Researcher: The target is a DUF2147 domain-containing protein from Brumimicrobium: MMSFFTFSQSIEGVWETYDDDSGELKSEVKIYIKNGKLYGKIIELHNLDVPLKDALCYLCTDYRKDKHVIGMEIITGLKKSGNDWKADDALLDPNNGKLYDATFWLINDDKLAVRGYVGWFFRTQYWVRK

The starting nanobody, numbered sequentially along its chain, is: QVQLVESGGGLVQPGGSLRLSCAASGFTGRIFLMAWFRQAPGKEREGVSWLETGPDTATYVDSVKDRFTISRHNANNTVYLQMNMLKPEDTAIYYCAAAASSGRGSPFGLTVYWGQGTQVTVSS

In silico complex, binder last:
């Protein structure tokens, strides 16, 4: 009897992010799983308001302070919970240097919901697979 | 000046209905989320319902599902909470809240604003 595996949609890959106001492509984020946890780093920036050399996390308060945003880990150690990936203080906003509690889930193969929280309030972005 | 003004609270018998309104004004940034919270005597404030303004997606806590409906009126920046089949345990001060953009270019930054609250009392 041949076993077949139904692969669920993989969250891993390169995801395009967009500015909430202008709709312009803002960055590309590589998402990967390591030791059963979800991580992500910015691998490309687009439509910057500053020269690329100045795209640093000036307001970060941890080891990322004053580091270049390209190559920066912004998604750190989300754990799978049902169909979601979650963790506290796991989503960095490199523009304000703050960490947010986060929940990620796939809408479909090519659309990822990325939700950041302040308490019970939240803001959701939708990232698109490259 | 940012303001959230609730109205529509009052005294109602069990099984009755009330419609709460929350008028939002003075916002300069995008509102991402409108919500209703409540605080019963002797209890902590708790979420009741959330409305994401982009997709217009409504979420409810289990205790009010199928009895409460959150909605909004685009032209007036007003959010509503229709409360049906009211029970004594729904007695609380109901607060409107909004989460809005806190800074340009910040994809996850939020500022939370609260209304003053409106009393709902469900009693015989």
């Amino acid at each position: 009897m041949m076993s077949f595996f139904t692969f669920s949609q993989s969250i891993e890959g390169v995801w395009e992010t967009y500015d909430d106001d202008s709709g312009e492509l803002k960055s590309e984020v590589k998402i990967y799983i390591k030791n059963g946890k979800l991580y992500g780093k910015i691998i490309e920036l687009h439509n910057l308001d500053v020269p690329l050399k100045d795209a640093l996390c000036y307001l970060c308060t941890d080891y990322r302070k004053d580091k270049h945003v390209i190559g920066m880990e912004i998604i750190t150690g989300l754990k799978k919970s049902g169909n979601d990936w979650k963790a506290d203080d796991a989503l960095l906003d490199p523009n304000n240097g703050k960490l947010y509690d986060a929940t990620f889930w796939l809408i479909n193969d090519d659309k990822l919901a990325v939700r950041g929280y302040v308490g019970w309030f939240f803001r959701t972005q939708y990232w698109v697979r490259k | 000046q940012v303001q959230l003004v609730e109205s529509g609270g009052g005294l109602v018998q069990p099984g009755g209905s009330l419609r709460l309104s929350c008028a939002a004004s003075g916002f300069t940034g995008r509102i991402f989320l409108m919500a209703w919270f409540r605080q019963a005597p002797g209890k902590e404030r708790e979420g009741v319902s959330w409305l994401e303004t982009g997709p217009d997606t409504a979420t409810y806590v289990d205790s009010v599902k199928d009895r409460f409906t959150i909605s909004r009126h685009n032209a007036n920046n007003t959010v509503y909470l229709q409360m049906n089949m009211l029970k004594p345990e729904d007695t609380a001060i109901y607060y409107c809240a909004a989460a809005a953009s806190s800074g340009r270019g910040s994809p996850f930054g939020l500022t939370v604003y609260w209304g003053q609250g409106t009393q709902v009392t469900v009693s015989s």

Modeller: All structures and binding effects here are computed, so experiments could show something different.

Researcher: The first step is F32W, in the binder's CDR1. What happens?

Modeller: It is predicted to improve binding. Phe32 rests against the target's Arg123, and the larger tryptophan keeps that contact while reaching the target's Asp20. The extra surface may be what helps, although binder residues Arg30 and Phe108 each lose a hydrogen bond. The mutation carries forward.

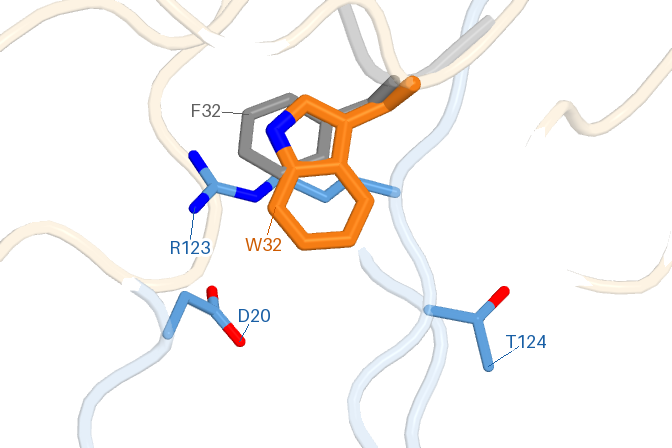
F32W near Asp20 and Arg123, with the old side chain gray, the new one orange and target residues blue. Throughout, dashed lines are the polar contacts of just the one model drawn; the text follows the consensus of the predictions, so the two can differ.

Researcher: What about P107S, in CDR3?

Modeller: This is predicted to bind better, and it becomes the best design so far. Proline already makes backbone hydrogen bonds to the target's Arg123 and Gln125. Serine keeps both and adds bonds to the target's Lys26 and Asp93. Unlike proline, it has a hydroxyl and a backbone NH, which probably suit this polar spot.

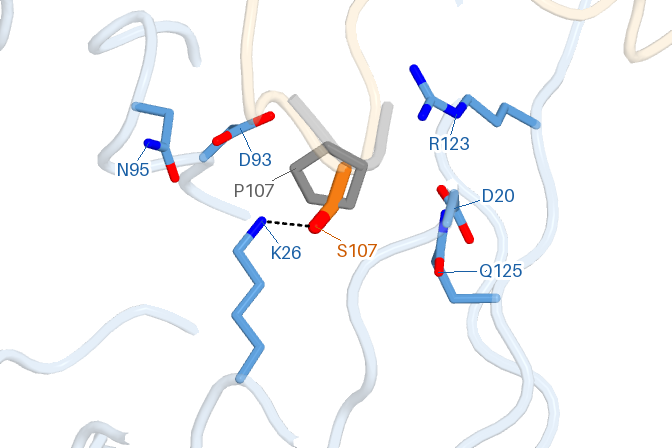
P107S with target residues Lys26, Asp93, Arg123 and Gln125.

Researcher: And W32F, back to phenylalanine, together with S101P in CDR3?

Modeller: The pair is expected to give a stronger binder, so both stay. Position 32 gives up the target's Asp20, which forms a salt bridge with the binder's Arg30 instead. Ser101 only grazes the target's Arg123, whereas proline sits against it and may stiffen the loop. Neither mutation can take the credit alone.

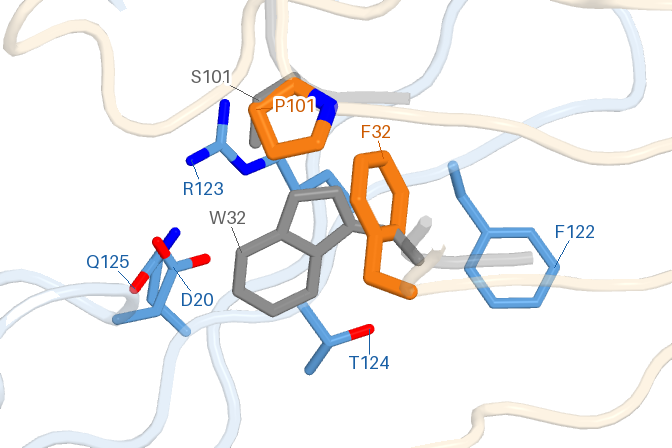
W32F and S101P around the target's Asp20 and Arg123.

Researcher: How does F108L, in CDR3, compare with that design?

Modeller: It is predicted to bind far worse. Phe108 nestles among the target's Leu91, Asp93, Tyr100, Val114, Gly116 and Gln125. Leucine loses Val114, Gly116 and Gln125, which suggests that it is hydrophobic enough but cannot fill the pocket. Phenylalanine stays.

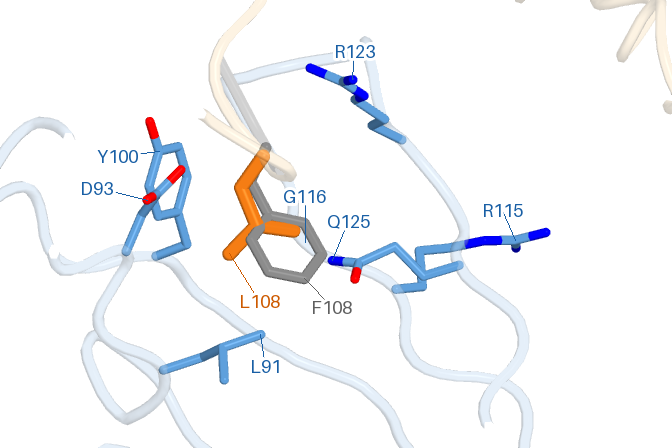
F108L among the target's Leu91, Asp93, Tyr100, Gly116 and Gln125.

Researcher: What does S107L do?

Modeller: It is predicted to impair binding severely and is dropped. Leucine finds the target's Pro94 but loses the hydrogen bonds to the target's Lys26 and Arg123. A bulky nonpolar group seems a poor match for this polar site.

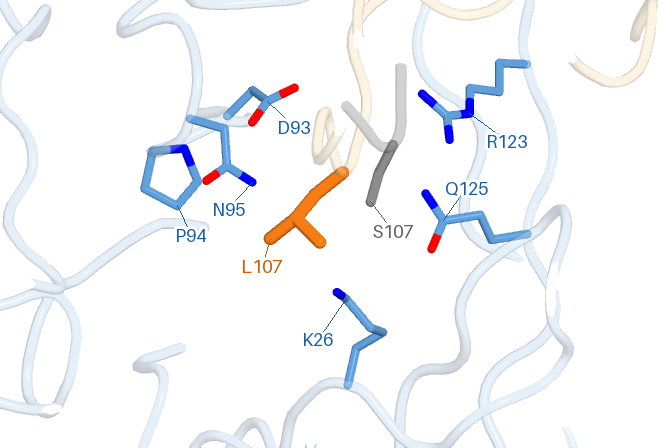
S107L beside the target's Lys26, Asp93 and Pro94.

Researcher: And S107Q?

Modeller: That is expected to be a weaker binder, though the loss is smaller than with leucine. Glutamine keeps the backbone bonds and adds a bond to the target's Gln125, but it lies against the target's Lys26 without bonding to it. Serine stays, perhaps because its short reach places the polar group better.

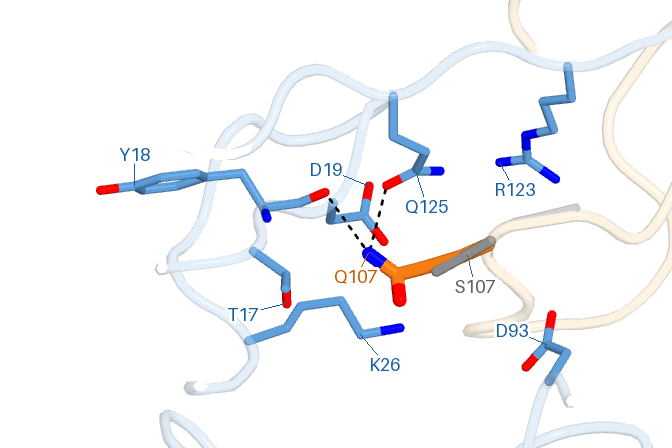
S107Q with the target's Lys26, Asp93 and Gln125.

Researcher: Suppose S106G and S107D come together in CDR3?

Modeller: The design is predicted to bind much worse, so neither is kept. Glycine gives up Ser106's hydrogen bonds to the target's Asp93, Asn96 and Arg123. Asp107 loses the bond to the target's Lys26 and brings a negative charge close to Asp93. Lost bonds and repulsion could both contribute.

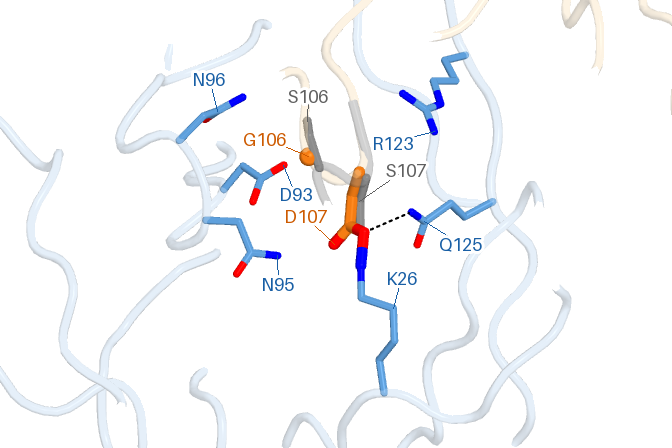
S106G and S107D near the target's Lys26, Asp93, Asn96 and Arg123.

Researcher: How do P101D and G109S, also in CDR3, fare?

Modeller: They are predicted to impair binding greatly and are discarded. Asp101 trades proline's contact with the target's Arg123 for a salt bridge, but sits near the target's negatively charged Asp21. Ser109 keeps glycine's backbone bond to Arg123. Repulsion or a strained loop could be responsible, and this step cannot separate them.

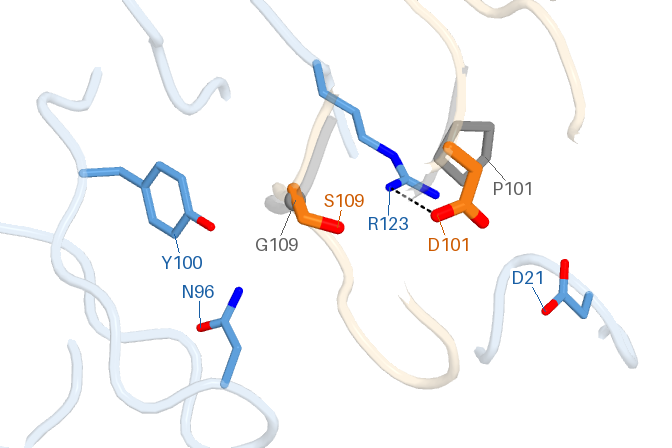
P101D and G109S with the target's Asp21 and Arg123.

Researcher: What about F108V?

Modeller: A far weaker binder is expected, and Phe108 remains. Of the target pocket, valine reaches only Leu91 and Asp93. As with leucine, the likely problem is unfilled space.

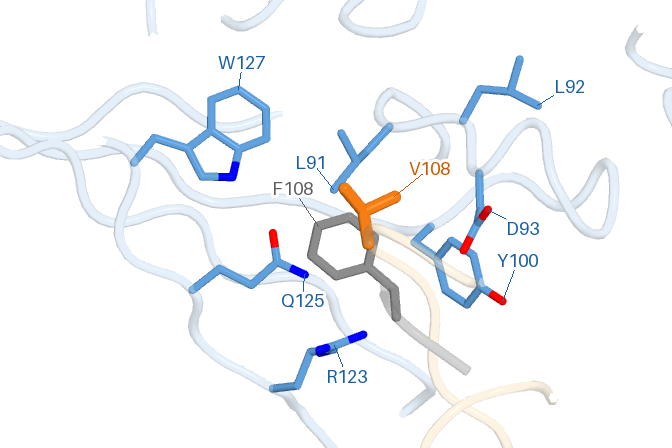
F108V with the target's Leu91, Asp93 and Tyr100.

Researcher: And R30N in CDR1 with G105P in CDR3?

Modeller: Predicted binding is about the same, so the best design so far stands. Arg30's salt bridges to the target's Asp20 and Asp21 give way to a hydrogen bond with Asp21, but its charge also no longer sits near the target's Arg123. Pro105 loses glycine's backbone bond to the target's Lys26, and the binder's Ser106 loses its bonds to Asp93 and Asn96. The contacts do not explain why this costs so little.

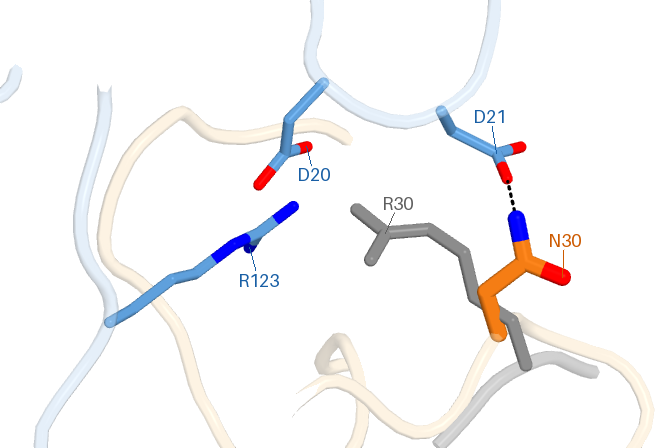
R30N near the target's Asp20, Asp21 and Arg123.

Researcher: What does F32Y do?

Modeller: It is predicted to bind worse and is not kept. Tyrosine still leans on the target's Arg123 and adds a hydrogen bond to the backbone of the target's Thr124. The contacts offer no clear reason for the loss, but they show that an extra bond need not be a gain.

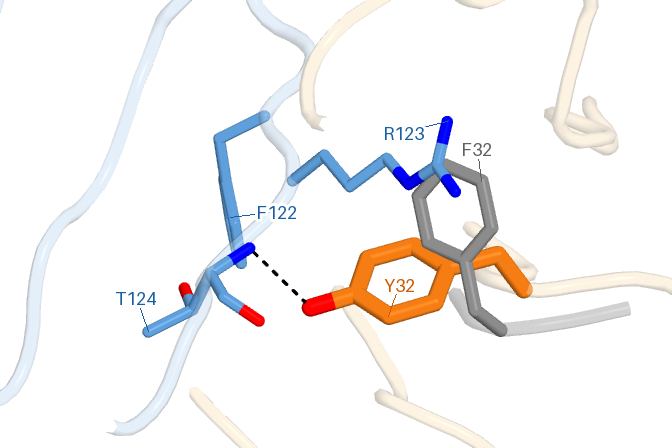
F32Y beside the target's Arg123 and Thr124.

Researcher: And F32Y combined with L33T, its CDR1 neighbour?

Modeller: This is expected to be a much weaker binder, and both are dropped. Tyr32 now bonds to the target's Asp20 and Arg123. Leu33 lies against the target's Phe121 and Phe122, while threonine keeps Phe121 but only bonds to the backbone of Phe122. The binder's Trp50 loses Phe122 too. Since tyrosine alone costs less, L33T appears to add to the loss, probably by covering this aromatic patch poorly.

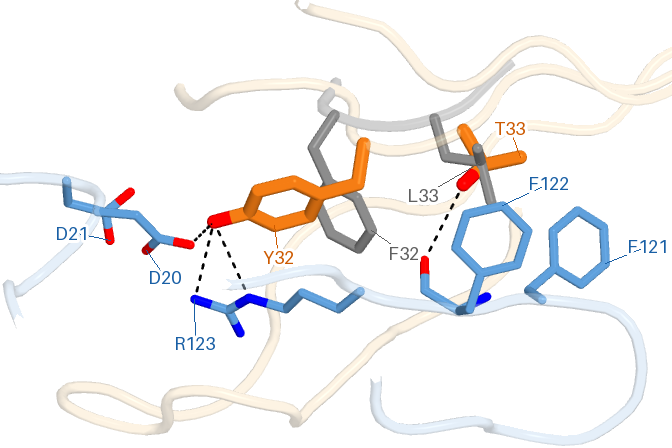
F32Y and L33T with the target's Asp20, Phe121, Phe122 and Arg123.

Researcher: How about R104Q, in CDR3?

Modeller: It is predicted to impair binding sharply, so arginine stays. Both side chains merely brush the target's Asn95, so direct contacts do not account for this. The effect may be indirect, since the binder's Trp50 loses contact with the target's Phe122, and its Ser107 no longer rests against Gln125.

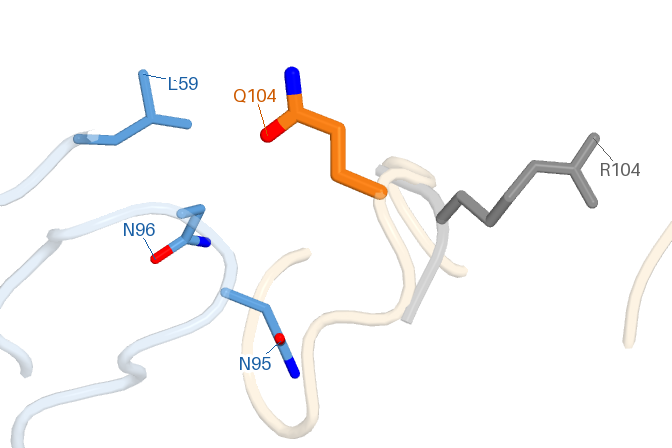
R104Q near the target's Asn95 and Asn96.

Researcher: What happens with F108W and V112I, both in CDR3?

Modeller: The combination is predicted to bind far worse and is set aside. Tryptophan reaches the target's Ile74, Leu92 and Trp127 but leaves Val114, Gly116 and Gln125. Ile112 touches the target's Phe121, as valine does. The larger ring may not seat properly, though isoleucine cannot be cleared.

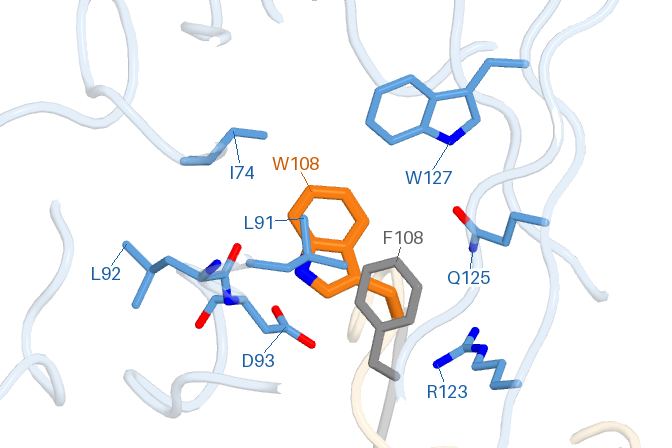
F108W among the target's Ile74, Leu91, Leu92 and Trp127.

Researcher: And R30V?

Modeller: Binding is predicted to be essentially unchanged, and Arg30 is retained. Valine forms no salt bridges and only skims the target's Asp21. Arginine's attraction to the target's Asp20 and Asp21 may be offset by repulsion from its Arg123, leaving little to lose.

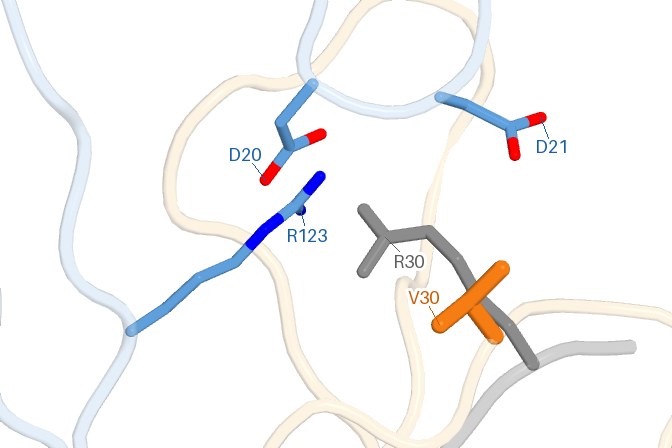
R30V with the target's Asp20, Asp21 and Arg123.

Researcher: What about R30N with F108Y?

Modeller: That is expected to be a far weaker binder, so neither carries forward. Asn30 replaces the salt bridges with hydrogen bonds to the target's Asp20 and Asp21. Tyr108 loses the target's Val114 and Gly116, perhaps because its hydroxyl does not fit that end of the pocket. Position 30's earlier tolerance points toward tyrosine as the cause, without isolating it.

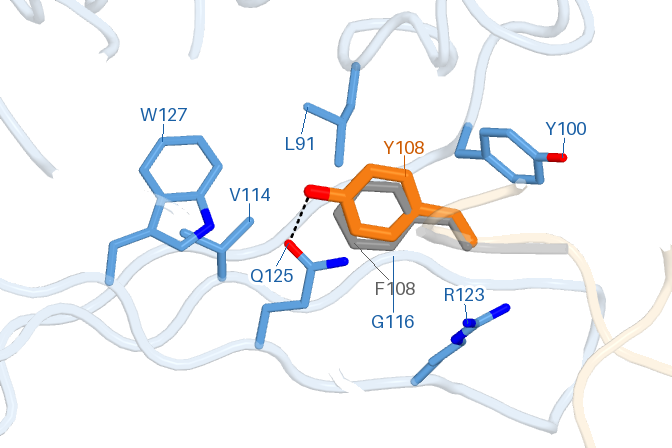
F108Y with the target's Leu91, Tyr100, Val114 and Gly116.

Researcher: Which design is best overall?

Modeller: The one from the third step, which differs from the start by S101P and P107S and is predicted to bind far better: QVQLVESGGGLVQPGGSLRLSCAASGFTGRIFLMAWFRQAPGKEREGVSWLETGPDTATYVDSVKDRFTISRHNANNTVYLQMNMLKPEDTAIYYCAAAAPSGRGSSFGLTVYWGQGTQVTVSS

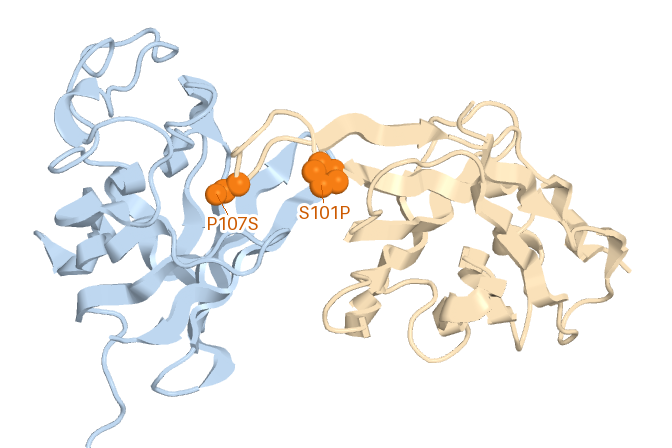
The final complex, with the target pale blue, the binder pale orange and the side chains that differ from the start as orange spheres.

Researcher: So what does this target want from a binder?

Modeller: The predictions favor phenylalanine at binder position 108, filling the target pocket around Leu91, Tyr100, Val114 and Gly116. Beside it they favor small polar residues, especially Ser107, with Ser106 and the loop backbone bonding to the target's Lys26, Asp93, Asn96, Arg123 and Gln125.

The target's Trp120, Phe121 and Phe122 are covered by the binder's hydrophobic Leu33, Phe37, Trp50, Leu110, Val112 and Trp114, and the binder's Glu52 pairs with the target's Arg115. Of these, only positions 33 and 112 are varied, and never alone. Against the target's Arg123, the favored design places Phe32 and Pro101. The binder's Arg104 is worth keeping despite its scant contact, while position 30 is tolerant.

The predictions argue against smaller aliphatic residues at 108, and probably larger rings too, as well as longer side chains at 107 and tyrosine at 32. Acidic residues near the target's Asp21 or Asp93 also look unfavorable, though they appear only in paired mutations.